Target, a DUF2218 domain-containing protein from Rhizobium: MRHYVAEAFVAVTDAPCVAERICTWIRHFCGAIVTEGCDRILTFEDGRAIIRLTGDGLFFRVSARDLVTTYGIRALIEGSLLKLASSSAMSTKLFPAMVSHFVWSTTAWPTDTAG

Starting antibody Fv, each chain numbered sequentially: VH: QVQLQQSGPGLVKPSGTLSLTCAVSGASISDQSSQSWVRQSPGRGLEWIGGINFFGNTYYSPSLKSRVTMSVDQPKNQFSLHLTSVTAADTAVYYCARIEGYDEYWGQGTLVTVSS VL: DIQLTQSPSSLSVSVGDRVTITCRASQAIGNYLAWYQQKPGKAPKLLLYAASTLQSGVPSRFSGSGSGTDFTLTISSLQPEDFATYYCQHDYRRQFFGGGTKVEIK

A model of the two together, with the target as the first chain:
Amino acid sequence: MRHYVAEAFVAVTDAPCVAERICTWIRHFCGAIVTEGCDRILTFEDGRAIIRLTGDGLFFRVSARDLVTTYGIRALIEGSLLKLASSSAMSTKLFPAMVSHFVWSTTAWPTDTAG
Amino acid sequence: QVQLQQSGPGLVKPSGTLSLTCAVSGASISDQSSQSWVRQSPGRGLEWIGGINFFGNTYYSPSLKSRVTMSVDQPKNQFSLHLTSVTAADTAVYYCARIEGYDEYWGQGTLVTVSS
Amino acid sequence: DIQLTQSPSSLSVSVGDRVTITCRASQAIGNYLAWYQQKPGKAPKLLLYAASTLQSGVPSRFSGSGSGTDFTLTISSLQPEDFATYYCQHDYRRQFFGGGTKVEIK
């Protein structure tokens, strides 16, 4: 398995609500969105994302076979969070701390050279 | 101001190919968005034709899948619809649309008539 | 394949009436359900998404409810500008529209 794995956490006060809004934002890019307990599993052509509800917010794990796809999936999640955070109606209720401190930690798996 | 401008012929002969283009201004089609085509006829109401996302993946209505192709021209910031082997049942107003998460933008609509 | 069945196909109503339109999906679709308003000669306009979330700029007299297979659009007090055709749509990777409900003057 040759994958890039990116992980992040965002503090939110209503994790189910925020997770549902993210899934709605991303709905047209996924082949499937499956709920398993606290997890929302988003399947892409060349990658995958997990959105996990926690007591303090949302944990994200993105995996893909290449960095470009990893960045694409990350960008979808980031875009939905920034849109929610910039909405005057809900931003302070959903994001008490900061979306601006949303940071990915990326782990690259070894790849075979030249193919 | 995001705007969608449609172009293409409004008359197509039976068994021919319907071809429409949608030009996007005010946003890049290579961004975090999905582009789609929808049509409307008196007998069937609104009918989604297909969509293409920023990863380049295409999804088509099952009833049209064998006859439809969508494509993107990134340099021109345009996306296109091709529907082959048309019949009178394909006479409709065709709309292009762009979806940015919760926001939607629609073209002006193009009446396409299939007539012998 | 998902089929959406709207009821009724048409309504004759007066200004001020409460209007209720239903949409039933052939299988469970979660809350991936949108409602559109369309006036003659115009493109459809998104009213609600995610079953119950009101689109920006849409009056609060519009509301939506439901999940799974059964969904409802409600107009609490119909205004003159609300005479139109309304469509539900399953709004996921593939999109499917209901047959429409025409709301017209009694």

Every structure and outcome here came from computed predictions of the interface, and no affinity was measured.

## Candidate 1

H:Ser34 to Tyr, H:Ile99 to Leu, L:Tyr32 to Asp and L:Asp91 to Ser likely disfavored complex formation, by a large predicted margin against the starting baseline. No reliable pose emerged. Both heavy-chain (H:) residues had rested on the target's His28, and both light-chain (L:) residues on its Arg27 (target residues carry no prefix). Serine could not keep L:Asp91's salt bridge to Arg27, one possible cause among several.

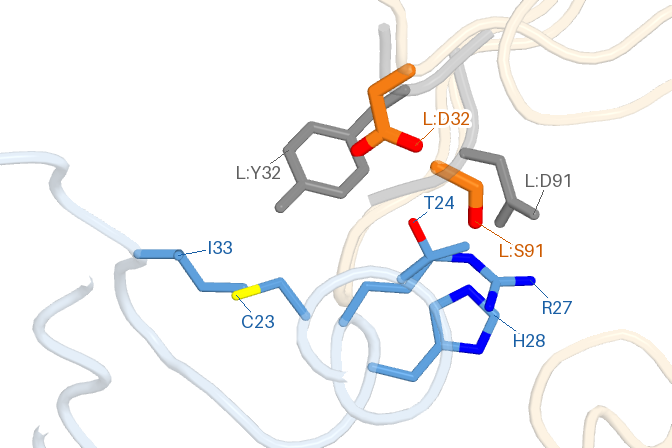
L:Asp91 to Ser and L:Tyr32 to Asp, overlaid on the earlier pose near Arg27 and His28, with old side chains gray, new ones orange and target residues blue. Here and below, any dashes link polar atoms that lie close in one sampled model; a bond that most other predictions lack is treated as absent in the text.

## Candidate 2

The H:Gly101 to Ile variant looked like a much worse binder than the baseline in the prediction. This CDR-H3 glycine had made a backbone hydrogen bond to Arg27. A branched side chain may have disturbed the loop in this particular sequence, but without a dependable pose the cause stayed unclear.

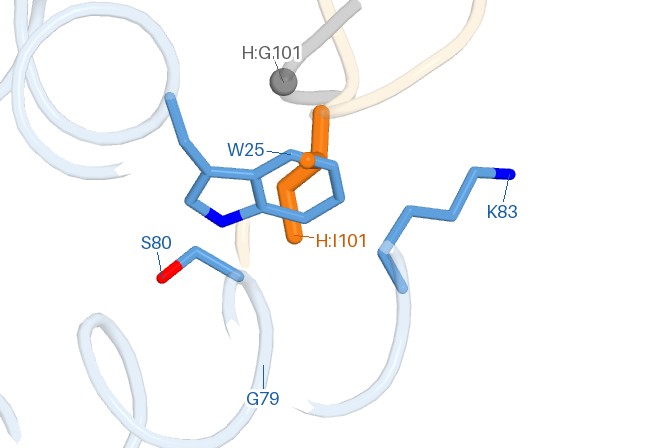
H:Gly101 to Ile, overlaid on the earlier pose near Trp25, Gly79, Ser80 and Lys83.

## Candidate 3

The predicted effect of H:Gly101 to Pro, H:Tyr102 to Phe, L:Tyr32 to Asp and L:Tyr92 to Gly on binding was a large reduction. The complex could not be placed with confidence. The mutations stiffened CDR-H3, removed the hydroxyl from H:Tyr102, which had hydrogen-bonded to the Arg21 backbone, and took rings away from Arg27 and Ile33. Their effects could not be separated.

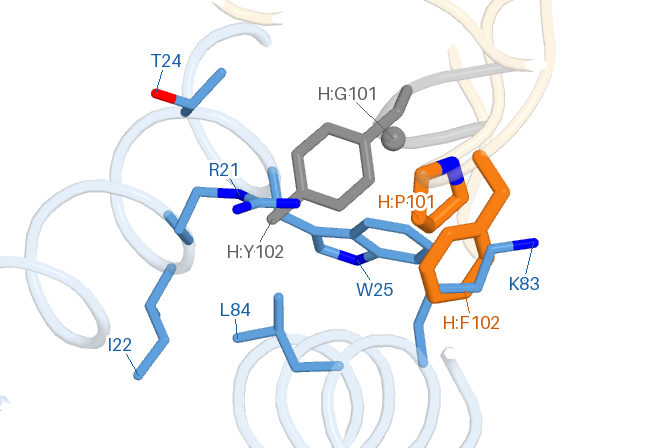
H:Tyr102 to Phe and H:Gly101 to Pro, overlaid on the earlier pose near Arg21, Thr24 and Trp25.

## Candidate 4

With H:Tyr102 to Leu, L:Tyr92 to Trp and L:Arg93 to Leu, predicted affinity decreased sharply, and the pose was uncertain. The two tyrosines had hydrogen-bonded to the backbones of Arg21 and Ile33, respectively, while L:Arg93 had formed a salt bridge with Glu45. More hydrophobic replacements may have left those polar groups without partners.

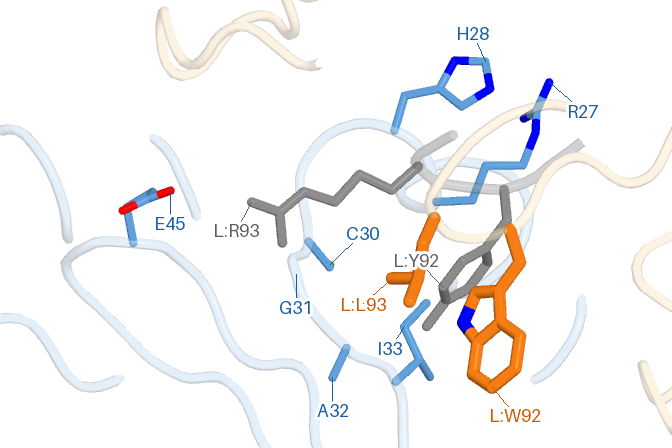
L:Tyr92 to Trp and L:Arg93 to Leu, overlaid on the earlier pose near Gly31, Ile33 and Glu45.

## Candidate 5

The binder with L:Thr53 to Ile was expected to bind more avidly than the baseline. The CDR-L2 threonine had made no consistent contact, whereas isoleucine packed against Arg21. Arginine's charged tip sits on a hydrocarbon stem, which plausibly suited the larger nonpolar side chain. This candidate became the baseline.

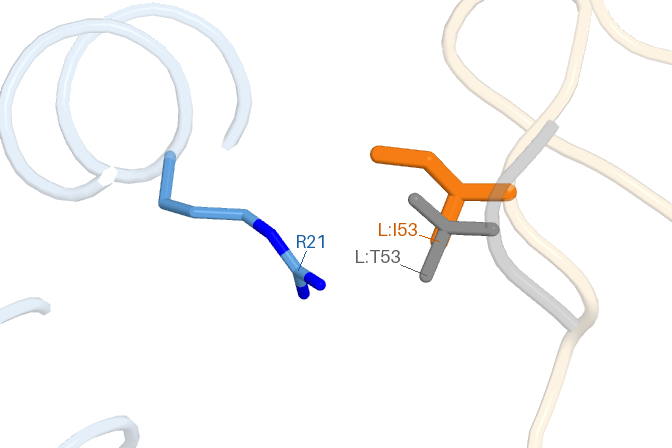
L:Thr53 to Ile beside Arg21.

## Candidate 6

H:Tyr102 to Glu likely disfavored complex formation, according to the prediction. Glutamate gained a salt bridge with Arg21 but gave up tyrosine's hydrogen bond to that residue's backbone and its packing on Thr24, Trp25 and Lys83. The H:Gly101 bond to Arg27 and the L:Arg93 salt bridge to Glu45 also disappeared. The new charge pair apparently did not repay these losses, and the baseline stood.

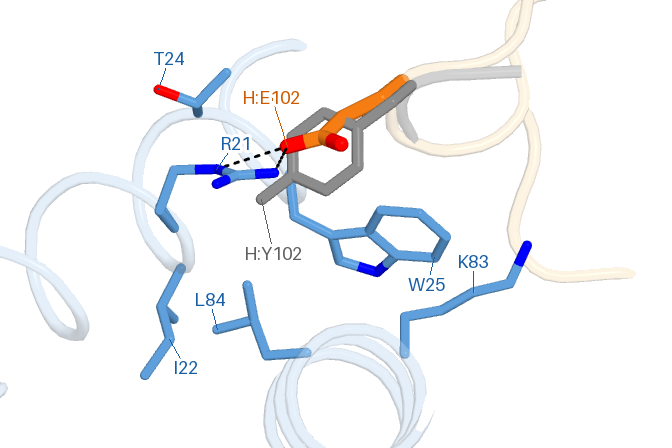
H:Tyr102 to Glu among Arg21, Thr24, Trp25 and Lys83.

## Candidate 7

The variant with H:Phe54 to Val, H:Tyr59 to Asn, H:Tyr102 to Phe and L:Asp91 to Arg looked like a far worse binder, with no trustworthy modelled pose. H:Phe54 had covered Phe29, Gly72 and Leu76, and H:Tyr59 had hydrogen-bonded to Glu45. Shorter side chains may have fallen short of these partners, and L:Arg91 would have set a positive charge against Arg27.

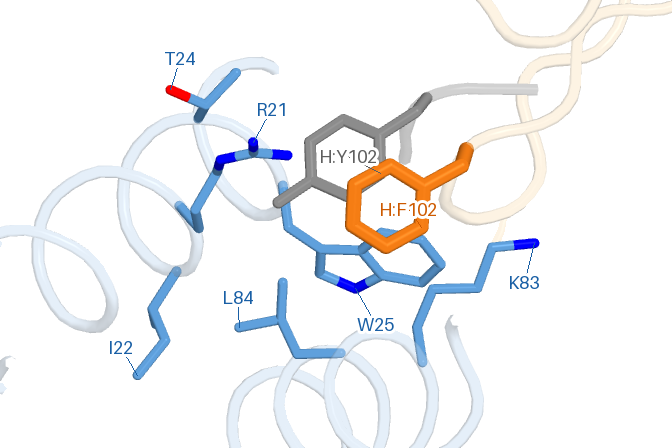
H:Tyr102 to Phe, overlaid on the earlier pose near Arg21, Thr24, Trp25 and Lys83.

## Candidate 8

The computed effect of H:Ser34 to Leu, H:Glu100 to Asp, H:Gly101 to Ile and L:Tyr92 to Phe on binding was a large improvement. H:Ile101 packed against Trp25, Gly79 and Lys83, its backbone bonding to Lys83 in place of Arg27. L:Phe92 lost the hydrogen bond to Ile33 but lay along Arg27 and the loop from Cys30 to Ile33. H:Leu34 and H:Asp100 only grazed the target, like their predecessors. Elsewhere, H:Phe55 traded Phe29 for Thr69, and H:Tyr102 let go of Arg21 and Thr24.

H:Ile101 had fared badly alone in candidate 2, so its value seemed to depend on the surrounding sequence. No single mutation could be credited, and all four entered the baseline.

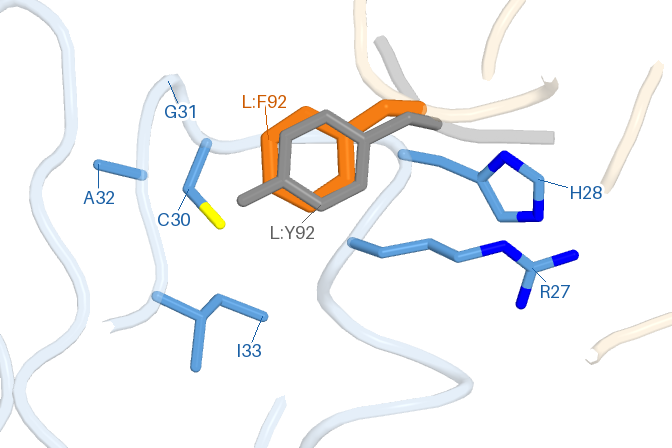
L:Tyr92 to Phe beside Arg27 and the stretch from Cys30 to Ile33.

## Candidate 9

With H:Leu34 to Phe, H:Phe55 to Val and L:Tyr49 to Glu, predicted affinity decreased steeply. H:Phe55 in CDR-H2 had packed against Phe44, Thr69, Gly72, Ile73 and Leu76, and valine held none of them. H:Phe34 remained peripheral, while framework residue L:Glu49 kept Thr24 and added a salt bridge to Arg27. Uncovering the largely hydrophobic patch seemed the likeliest cost, though it was not tested alone.

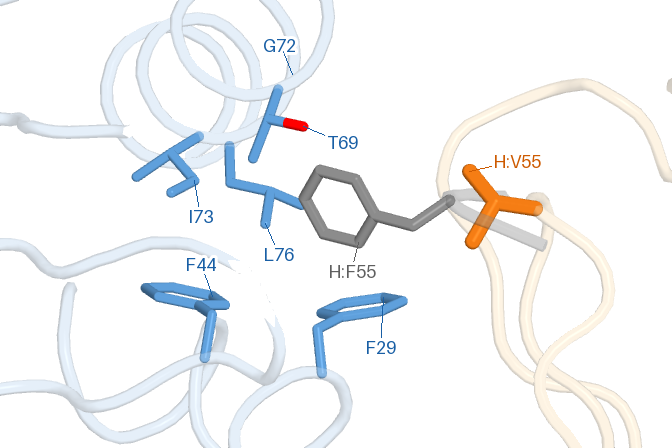
H:Phe55 to Val facing Phe44, Thr69, Gly72, Ile73 and Leu76.

## Candidate 10

The binder with H:Tyr59 to Phe, H:Ile101 to Leu, L:Tyr32 to Arg and L:Tyr49 to Trp was expected to bind far less avidly than the baseline. Its placement was unresolved. H:Phe59 lacked a hydroxyl for Glu45, and L:Arg32 may have repelled Arg27. The other mutations changed the shapes presented to Trp25 and Thr24.

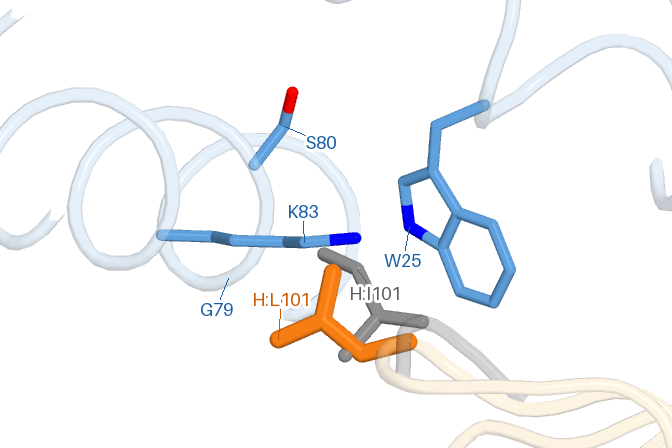
H:Ile101 to Leu, overlaid on the earlier pose near Trp25, Gly79 and Lys83.

## Candidate 11

H:Gln32 to Pro, H:Leu34 to Val and L:Phe92 to Gly likely favored complex formation, as modelled. H:Val34 settled against Phe29, which leucine had only brushed, and H:Tyr59 added packing on Glu45. Yet H:Pro32 touched Ala75 and Leu76 more lightly than glutamine had, and L:Gly92 gave up the ring's broad contact. Contacts alone explained the gain poorly; proline may have helped set the shape of CDR-H1. All three were carried into the baseline.

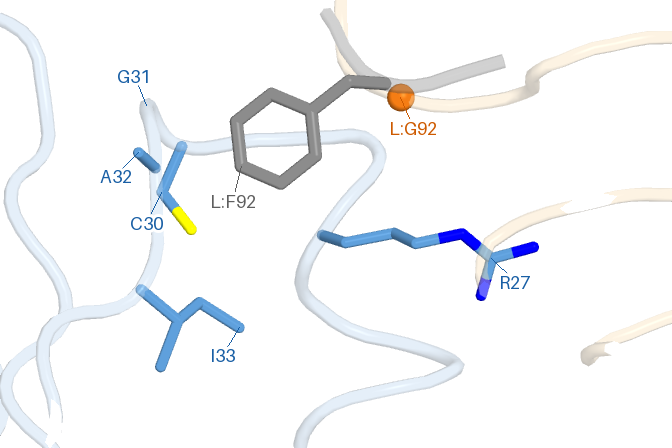
L:Phe92 to Gly beside Arg27 and the stretch from Cys30 to Ile33.

## Candidate 12

The variant with H:Ser33 to His, H:Phe55 to Tyr, H:Tyr59 to Lys and L:Tyr49 to Met looked like a much worse binder, and no credible pose was predicted. H:Tyr55 would have brought a hydroxyl to the hydrophobic patch, and H:His33 more bulk near Phe29. The rings against Glu45 and Thr24 were also gone. Any of these might have contributed.

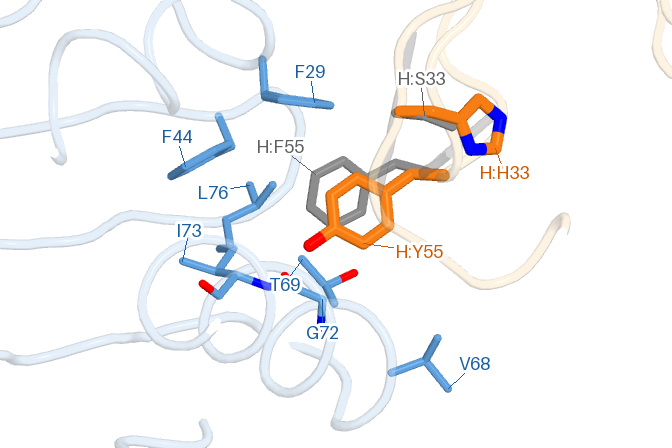
H:Phe55 to Tyr and H:Ser33 to His, overlaid on the earlier pose near Phe29, Phe44, Ile73 and Leu76.

## Candidate 13

The predicted effect of L:Tyr49 to Phe on binding was about neutral. Both rings packed against Thr24, suggesting that the hydroxyl mattered little. L:Asp91 lost its packing on His28 without evident cost. The baseline kept tyrosine.

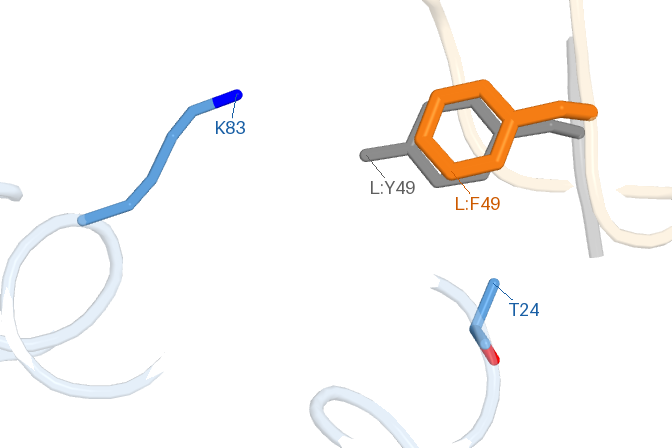
L:Tyr49 to Phe near Thr24 and Lys83.

## Candidate 14

With H:Val34 to Ser, H:Tyr102 to Phe, L:Gly30 to Asp and L:Ile53 to Thr, modelled affinity decreased greatly. H:Ser34 still met Phe29, H:Phe102 still skimmed Lys83, and L:Asp30, like glycine, made no stable contact. Only the faint touch of L:Ile53 on Arg21 vanished, so the contacts did not account for so large a drop.

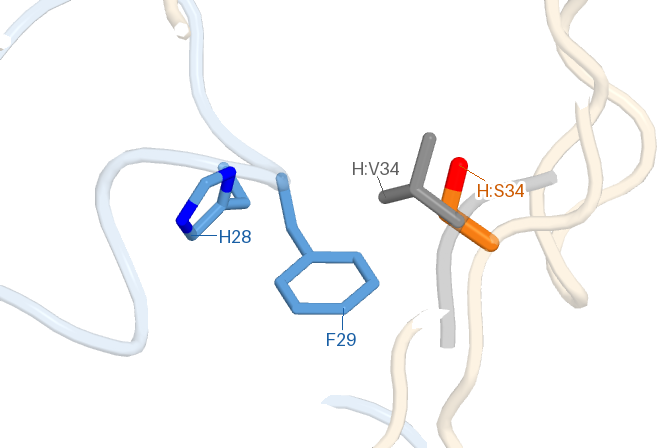
H:Val34 to Ser near His28 and Phe29.

## Candidate 15

The binder with H:Pro32 to Leu, H:Ser33 to Gly and H:Phe55 to Trp was expected to bind much less avidly than the baseline. H:Leu32 packed against Trp25, Gly79 and Lys83, while H:Gly33 stayed marginal. H:Trp55 gained Phe29 but lost Thr69 and Ile73. H:Phe54 left Gly72, H:Asn57 lost its packing on Glu45, and H:Tyr59 its hydrogen bond there. The binder appeared to have shifted, gaining contacts around Trp25 at the expense of CDR-H2.

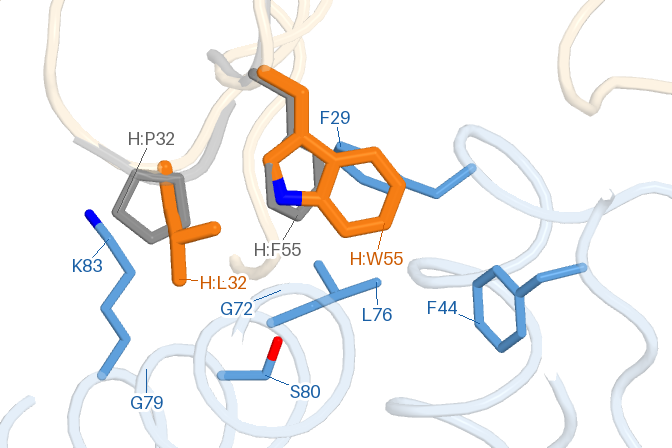
H:Phe55 to Trp and H:Pro32 to Leu near Phe29, Phe44, Leu76 and Lys83, with the old binder overlaid on the new pose.

## Candidate 16

H:Ser33 to Lys, H:Tyr59 to Arg, H:Ile101 to Val and L:Ile53 to Pro likely disfavored complex formation, by a wide predicted margin. No pose was convincing. Valine shortened the side chain lying against Trp25, Ser80 and Lys83, lysine placed charge near Phe29, and proline may have distorted CDR-L2. A possible pairing of H:Arg59 with Glu45 did not rescue the set.

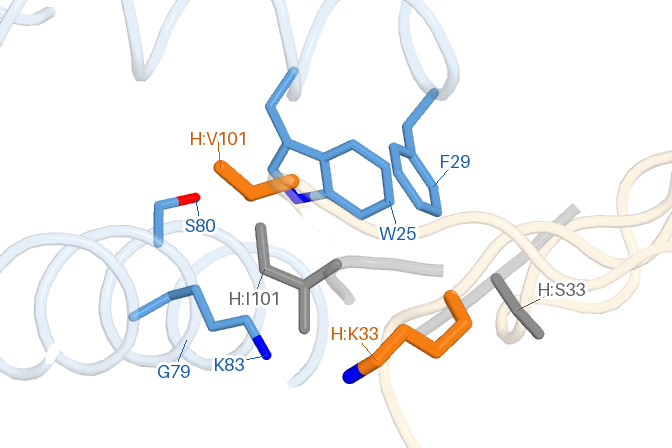
H:Ile101 to Val and H:Ser33 to Lys near Trp25, Phe29, Ser80 and Lys83.

## Candidate 17

The H:Pro32 to Leu variant looked like a far worse binder than the baseline in the prediction. Leucine packed against Ala75 and Leu76, which proline had only grazed, and H:Val34 gained His28. Added contact thus accompanied a poorer outcome, suggesting that proline mattered through its restraint on the loop backbone.

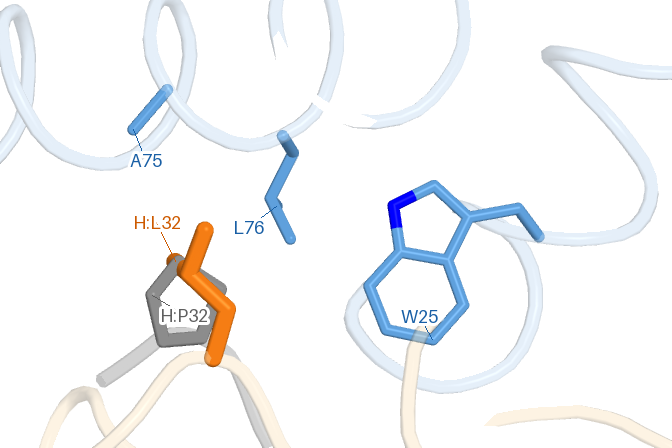
H:Pro32 to Leu near Trp25, Ala75 and Leu76.

## Candidate 18

The computed effect of H:Phe54 to Gln, L:Ala50 to Asn, L:Gly92 to Tyr and L:Arg93 to Gln on binding was a large reduction, with no well-defined pose. Glutamine replaced the ring covering Phe29, Gly72 and Leu76, a plausible liability. The light-chain mutations added bulk near Thr24 and Arg27 and altered the residue resting on Cys30, so the cause could not be isolated.

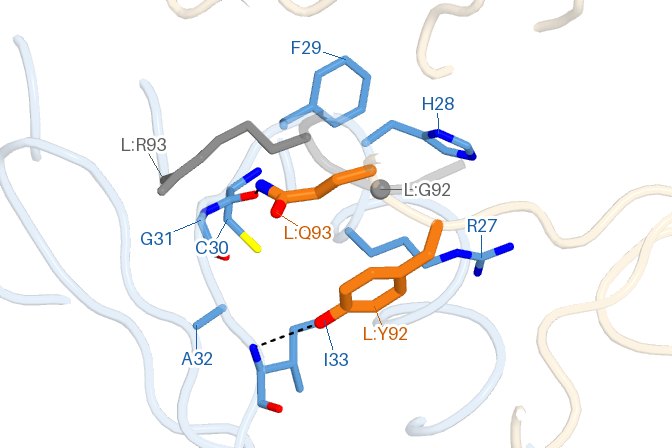
L:Arg93 to Gln and L:Gly92 to Tyr near Arg27, His28 and Cys30.

## Final design and target preferences

Candidate 11 was the best overall, with a confidently modelled interface and far better predicted binding than the start. It carried H:Pro32, H:Val34, H:Asp100, H:Ile101, L:Ile53 and L:Gly92.

Final sequence: VH: QVQLQQSGPGLVKPSGTLSLTCAVSGASISDPSVQSWVRQSPGRGLEWIGGINFFGNTYYSPSLKSRVTMSVDQPKNQFSLHLTSVTAADTAVYYCARIDIYDEYWGQGTLVTVSS VL: DIQLTQSPSSLSVSVGDRVTITCRASQAIGNYLAWYQQKPGKAPKLLLYAASILQSGVPSRFSGSGSGTDFTLTISSLQPEDFATYYCQHDGRRQFFGGGTKVEIK

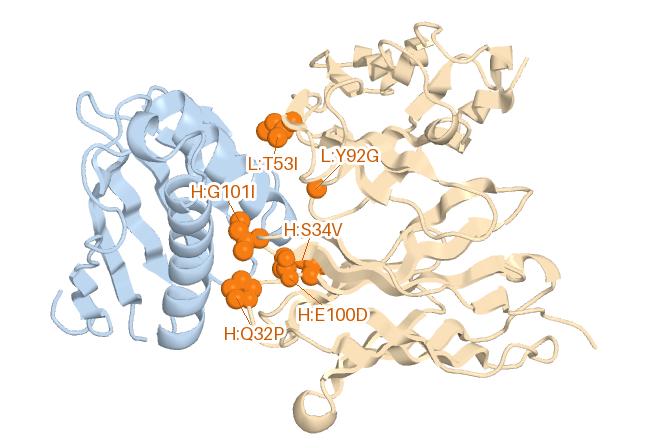
The final complex, with the target pale blue, the binder pale orange and side chains that differ from the start as orange spheres.

The predictions favored phenylalanines at H:54 and H:55 over the largely hydrophobic surface of Phe29, Phe44, Thr69, Gly72, Ile73 and Leu76. Nearby, they favored a small H:Val34 against Phe29 and a rigid H:Pro32. H:Ile99 covered His28, and H:Ile101 suited Trp25, Ser80 and Lys83, though only alongside other mutations. Nonpolar L:Ile53 helped near Arg21, and either tyrosine or phenylalanine served at L:49 against Thr24.

The favored polar arrangement paired acidic L:Asp91 and aromatic L:Tyr32 with Arg27, and offered hydrogen bonds from H:Tyr59 to Glu45 and from L:Asn31 to Glu20. Evidence for the first three, as for the two phenylalanines, came from combined mutations, and L:Asn31 was never varied.

The predictions argued against replacing the CDR-H2 rings, putting positive charge beside Arg27, exchanging H:Pro32 for leucine, and giving up aromatic packing for a new salt bridge.